Replacements in a minibinder against MsrB

The target was peptide methionine sulfoxide reductase MsrB from Synechococcus sp.

Target sequence: MDRTIDDPVEASENDWRSKLTPEQFRITREGGTERAFTGAYWNHKGDGMYRCICCGAELFRSDRKFDSGTGWPSFWEGVNPEAIRTIQDVSHGMVRTEIRCAKCDSHLGHVFQDSPTPTGLRYCVNSASLDFKDKT

Starting binder: QPLSKKEIAKQFFLYYVKNEEMTIKEYKIVLKKRYGYTDKEVDQFLEEIKKEYPEEYKEAEEEENQ

Structure prediction before any mutation:
Amino acid sequence: MDRTIDDPVEASENDWRSKLTPEQFRITREGGTERAFTGAYWNHKGDGMYRCICCGAELFRSDRKFDSGTGWPSFWEGVNPEAIRTIQDVSHGMVRTEIRCAKCDSHLGHVFQDSPTPTGLRYCVNSASLDFKDKT
Amino acid sequence: QPLSKKEIAKQFFLYYVKNEEMTIKEYKIVLKKRYGYTDKEVDQFLEEIKKEYPEEYKEAEEEENQ
């Protein structure tokens, strides 16, 4: 089987390291989680678009944001079906569904089916993975 | 079979507090805001957590107090 893509991930990761703060890099490229209640967006109410901090891809609209009571920004739907990639996460002795930016593979957080939202879903996202752009 | 409020809250502890993504102080906030616990219920529930997960709770408490 032909190797379909040379993955420039290591070269791109060095480039990301130079562009991102250490905390942003730890979260988006190394899969970390920001401390609850410390991020820029856990209680943010602005009208606009949440984009990937790494590559700028549109990920979540503000009108899909809700207060989950958890100390992290929460959304019930991505901007479109192709923007968010999901991966099974078996770390920490538990099964969770990791979510990533489909364009640049940035770690975003996890998605749960545990909320009374139109989709039943809660996309639990690190603020450090997001860059909010005001609608106006 | 849907999980009880207690079972859901215990899973939250194991996901976030045990893994140092949230402090015990912050977890108390989540118990009240997301799960509707009163202050008294929070105190009682934390005693249950200490009994069921004593090492995990001790580690989280020591980390938070540094």

All structures and binding outcomes here were computed, and none was measured.

1. The first replacement was Y16->H, in binder helix 1, where the tyrosine had rested against target W72. The modelled interface improved, and this design became the incumbent. H16 kept W72 and also reached target F112. A smaller, more polar ring may have fitted better beside these aromatic side chains.

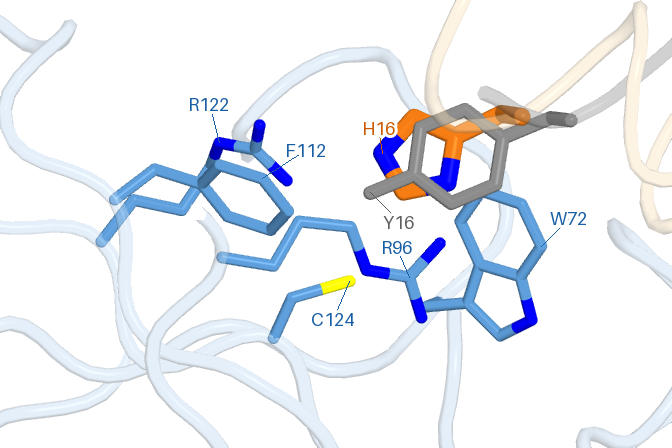
Y16->H, with the old side chain gray, the new one orange, and target residues including W72, F112 and R122 blue. Dashes in these pictures mark polar contacts in a single prediction; the text follows the consensus of the predictions, so the two can differ.

2. E20->G, in the loop after helix 1, came with E63->Y in helix 4. E20 had only grazed target R35, and E63 had no lasting partner on the target. Computed binding went up, and both were kept. Neither new residue made a steady contact, but binder K18 gained a hydrogen bond to the backbone of target H92. Glycine may have let the loop settle differently, though the two replacements were not tested apart.

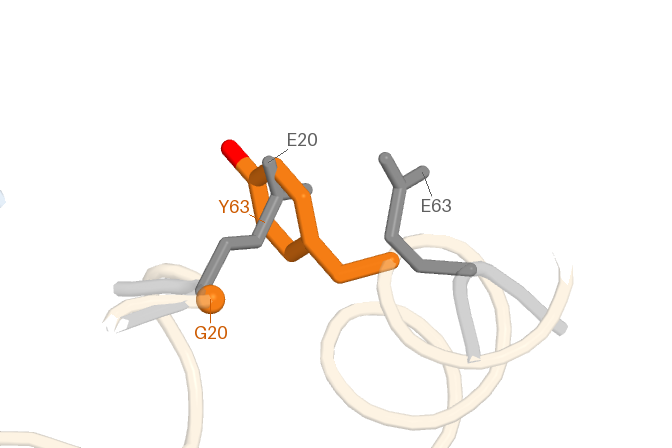
E20->G and E63->Y, with no target residue near enough to draw.

3. I8->Y and Y15->Q both lay in helix 1. I8 had brushed target D114, while Y15 had lain against target M94, R96 and F112, with a backbone hydrogen bond to R96. The result was a better predicted binder and the new incumbent. Y8 sat more fully against D114, and Q15 gave up M94 but kept the other contacts. Either fuller packing at 8 or a slimmer polar residue beside R96 could have accounted for the gain.

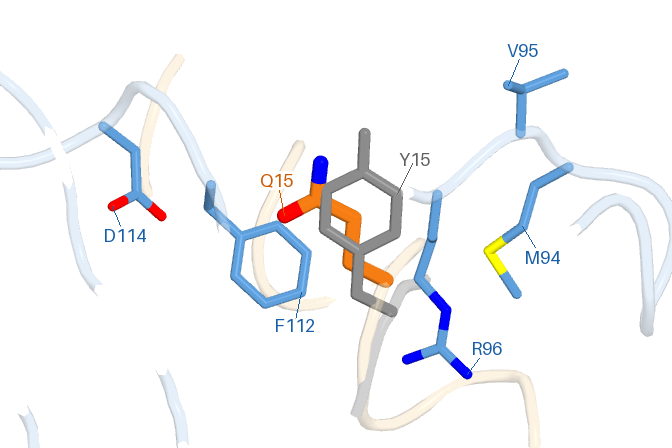
Y15->Q beside target M94, R96 and F112.

4. This round paired F12->I with H16->F in helix 1. F12 had touched target T70, and H16, alongside target W72 and F112, was by now hydrogen bonded to target R122. The pair was predicted to weaken binding and was dropped. I12 lost T70 and only skimmed R122, while F16 kept the aromatic neighbours but had no polar group for the hydrogen bond. Either loss may have mattered.

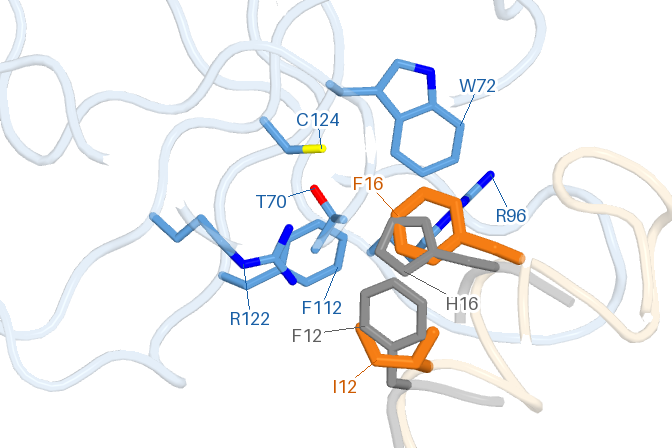
F12->I and H16->F near target T70, W72, F112 and R122.

5. Y8->Q was combined with E26->Q in helix 2. Y8 had leaned on target D114, and E26 had formed a salt bridge with target R35 while touching target F37. Computed binding went down, so the incumbent stayed. Q8 scarcely reached D114. Q26 kept F37 and hydrogen bonded to the backbone of target A36, but a neutral amide cannot form a salt bridge. The missing charge was a plausible cost, although not an isolated one.

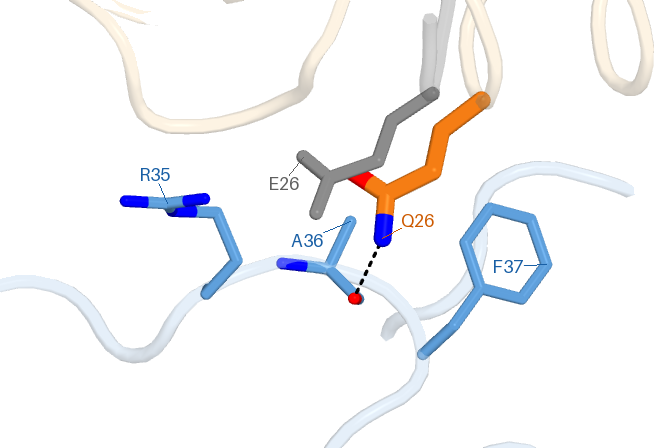
E26->Q with target R35, A36 and F37.

6. Next came Q15->W and the loop replacement N19->D. Q15 had contacted target R96 and F112, and N19 had contacted target H92 and M94. The modelled interface deteriorated, and neither was retained. W15 added target D114, but D19 lost M94, and binder I29 and V30 in helix 2 came away from target F37. The bulky indole or the new charge may have shifted how the binder sat.

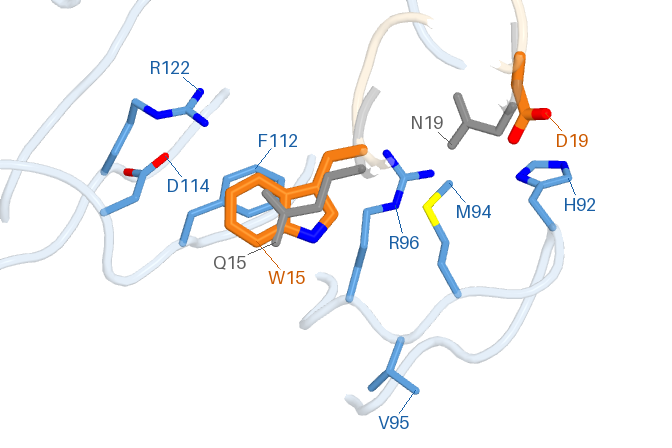
Q15->W and N19->D among target H92, M94, R96, F112 and D114.

7. Q15->Y and H16->Y restored two starting residues. Q15 had sat against target R96 and F112, and H16 against target W72 and F112 with its bond to R122. This was a poorer predicted binder than the incumbent. Y15 regained target M94, and Y16 added target C124 while still bonding to R122. The contacts did not readily explain the decline, which hinted that these positions suited smaller side chains.

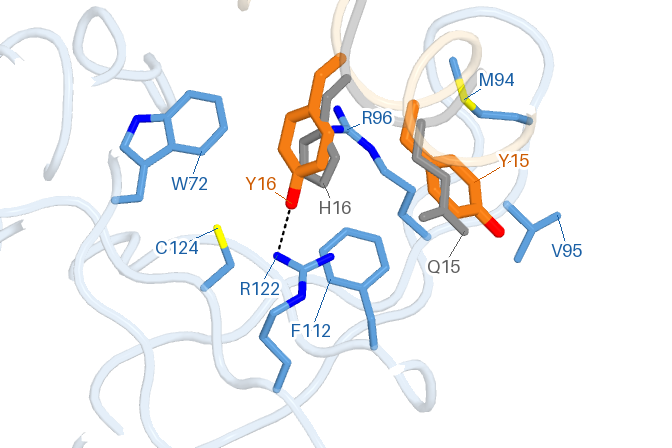
Q15->Y and H16->Y with target W72, M94, R96, F112 and C124.

8. E21->S in the loop accompanied R34->Y in helix 2. E21 had touched target T33 and formed a salt bridge with target R96. R34 had lain along target S68, G69 and T70, with a salt bridge to D114 and hydrogen bonds to S115 and the backbones of S68 and D114. Computed binding fell sharply, and the pair was discarded. The binder could not be placed reliably, so no new contacts could be read. Removing charged anchors at separate sites was a likely cause.

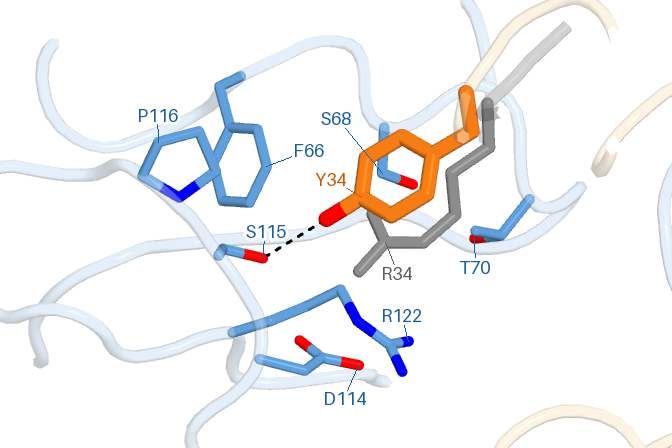
R34->Y near target S68, T70, D114 and S115.

9. E21->Y alone replaced the loop glutamate that had met target T33 and paired with target R96. It was predicted to weaken binding, leaving the incumbent in place. Y21 touched target T33 and W72 and made a backbone-to-backbone hydrogen bond with target A36. However, the salt bridge went, as did hydrogen bonds from binder Q15, H16 and K18. Extra packing apparently could not make up for these polar links.

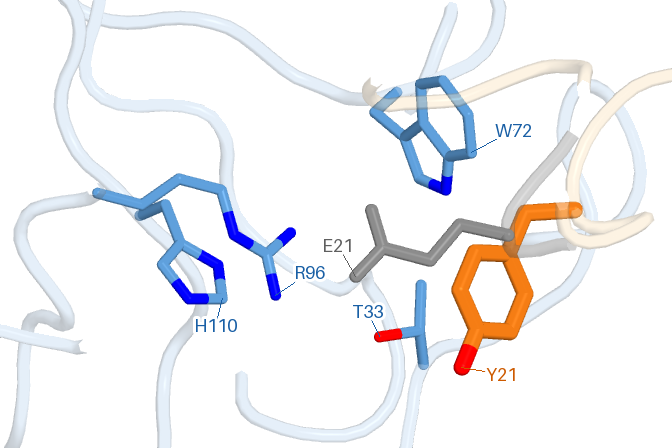
E21->Y beside target T33, W72, R96 and H110.

10. H16->Y was now joined to E26->Q. H16 had engaged target W72, F112 and R122, and E26 had engaged target R35 and F37. The modelled interface deteriorated greatly, and the incumbent stood. Y16 kept its aromatic neighbours without the R122 bond, and Q26 again traded the R35 salt bridge for target A36. The costs of a larger ring and a lost charge may have added up.

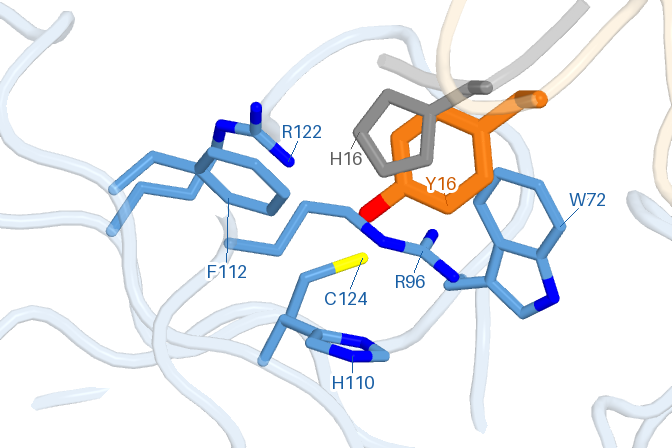
H16->Y with target W72, F112 and R122.

11. S4->T altered a loop residue near the binder's N terminus that had made no regular contact with the target. Computed binding was essentially unchanged, and the replacement was not adopted. T4 also stayed clear of the target, which probably explained the tolerance. The salt bridge from binder E26 to target R35 vanished in this model too, a caution against reading much into any single contact.

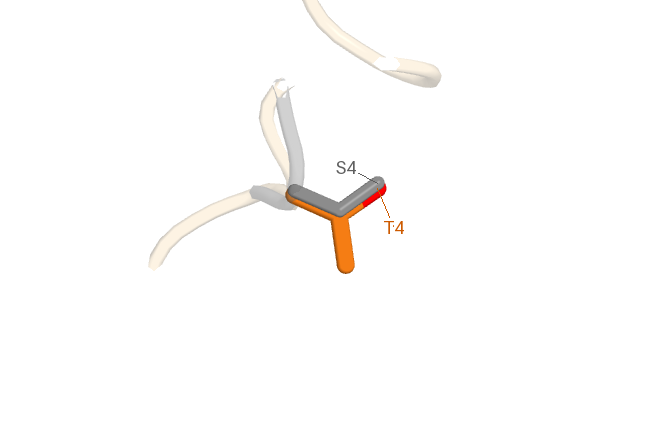
S4->T, with no target residue within drawing distance.

12. E21->Q was tried with K33->F in helix 2. E21 had paired with target R96, and K33 had rested on target F37 and G69. The design was a poorer predicted binder and was set aside. Q21 hydrogen bonded to target T33 but lacked the salt bridge, while F33 found no steady partner. Since glutamine is close to glutamate in size, charge may have mattered at 21, though the lost K33 contacts could also have contributed.

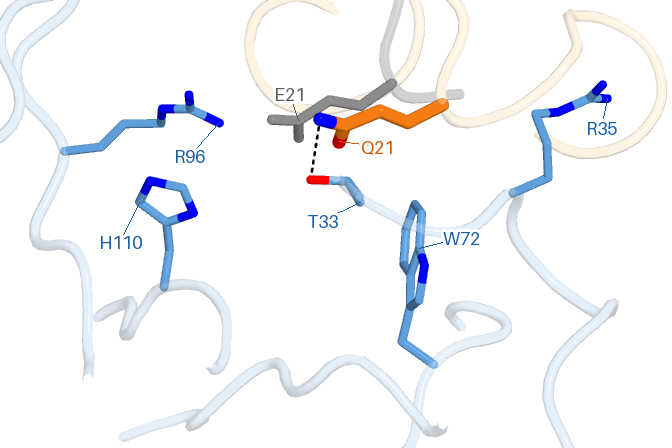
E21->Q near target T33, R35, W72 and R96.

13. M22->W and T23->S changed the loop leading into helix 2. M22 had nestled against target W72, and T23 had only lightly met target R35. The pair was predicted to weaken binding severely and was not kept. No trustworthy binding arrangement emerged. A rigid indole may not have fitted where flexible methionine had, but the serine's share was unknown.

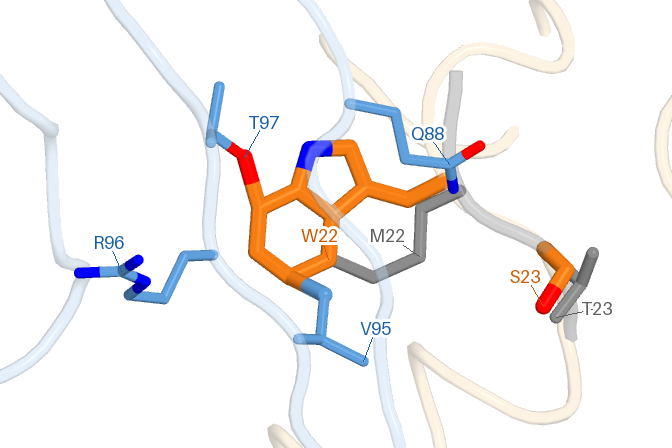
M22->W and T23->S, with the old binder laid onto the new pose near target Q88, V95, R96 and T97.

14. Y8->D replaced the helix 1 tyrosine that had leaned on target D114. Computed binding stayed about level, and the incumbent kept Y8. D8 put a negative charge near D114 with no evident penalty. This suggested that position 8 contributed little, and indirectly that Y15->Q had mattered more in round 3.

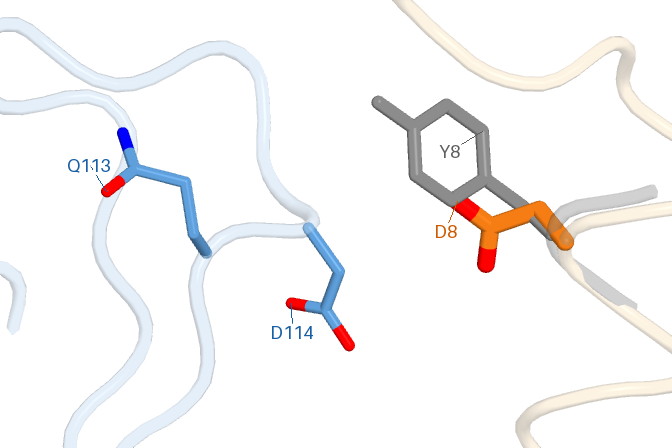
Y8->D beside target Q113 and D114.

15. E21->F and M22->V changed adjacent loop residues, the first of which had contacted target T33 and R96, and the second target W72. This made a much poorer predicted binder, and the incumbent remained. F21 kept T33 without the salt bridge, and V22 touched target A36 and W72. Binder Q15 and H16 both lost target F112, so the altered loop seemed to have disturbed helix 1 as well.

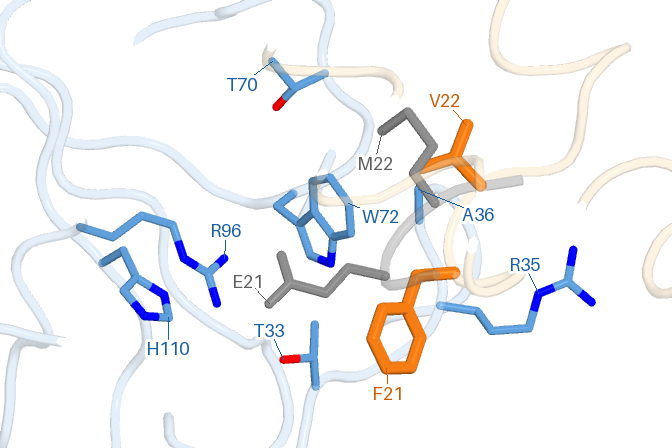
E21->F and M22->V among target T33, A36, W72 and R96.

16. E26->Y was made alone, at the helix 2 glutamate that had paired with target R35 and touched target F37. Computed binding dropped steeply, so E26 stayed. The binder's position was too uncertain to assign contacts. The lost charge, the ring's bulk or both were probably responsible.

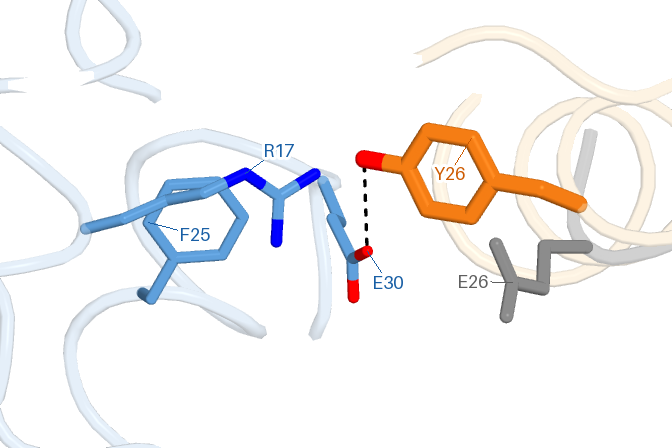
E26->Y, with the old binder laid onto the new pose near target R17, F25 and E30.

17. E21->L came with K33->Y. E21 had met target T33 and R96, and K33 had met target F37 and G69. The modelled interface deteriorated markedly, and both were rejected. L21 touched target T33 and W72, and Y33 hydrogen bonded to target D67, but the salt bridge to R96 and binder Q15's backbone bond to it were gone. This again fitted a preference for an acid at 21, without clearing Y33.

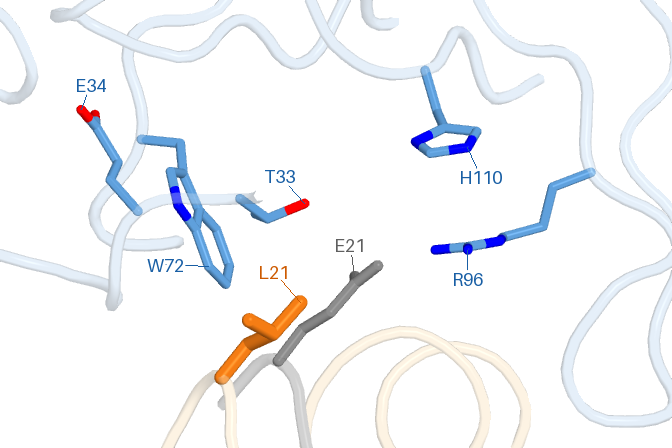
E21->L with target T33, E34, W72 and R96.

The best design overall was the incumbent from round 3, carrying I8->Y, Y15->Q, Y16->H, E20->G and E63->Y. It was a far better predicted binder than the start, with a confidently modelled interface.

Final binder: QPLSKKEYAKQFFLQHVKNGEMTIKEYKIVLKKRYGYTDKEVDQFLEEIKKEYPEEYKEAEEYENQ

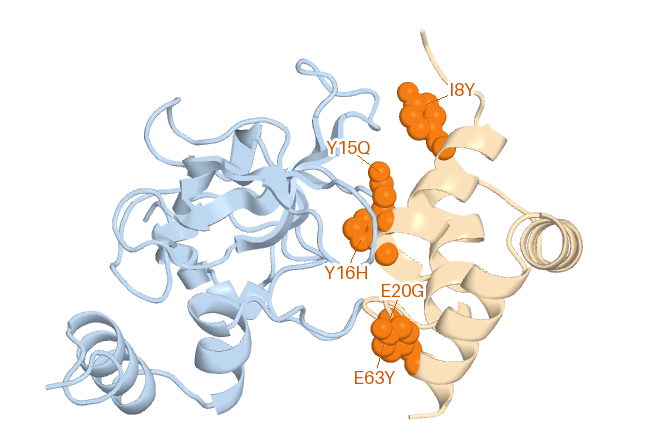
The whole final complex, with the target pale blue, the binder pale orange and side chains that differ from the start as orange spheres.

The predictions favored a binder that covered target W72, F112 and F37 while pairing with nearby charges. In binder helix 1, that meant modest polar side chains, Q15 and H16, with F12 against target T70. In the binder's loop and helix 2, M22 met target W72, and I29, V30 and K33 met target F37. The favored charges were binder E21 facing target R96, binder E26 facing target R35, and binder R34 facing target D114. Single replacements supported H16, E21 and E26. The evidence for F12, Q15, M22, K33 and R34 came from paired changes, and I29 and V30 were never varied.

Binder positions 4 and 8 tolerated the single replacements tried. The predictions argued against removing the acids at 21 and 26 or placing large aromatic rings at 15, 16, 21 or 26, and less certainly at 22, 33 or 34, even where a ring added contacts.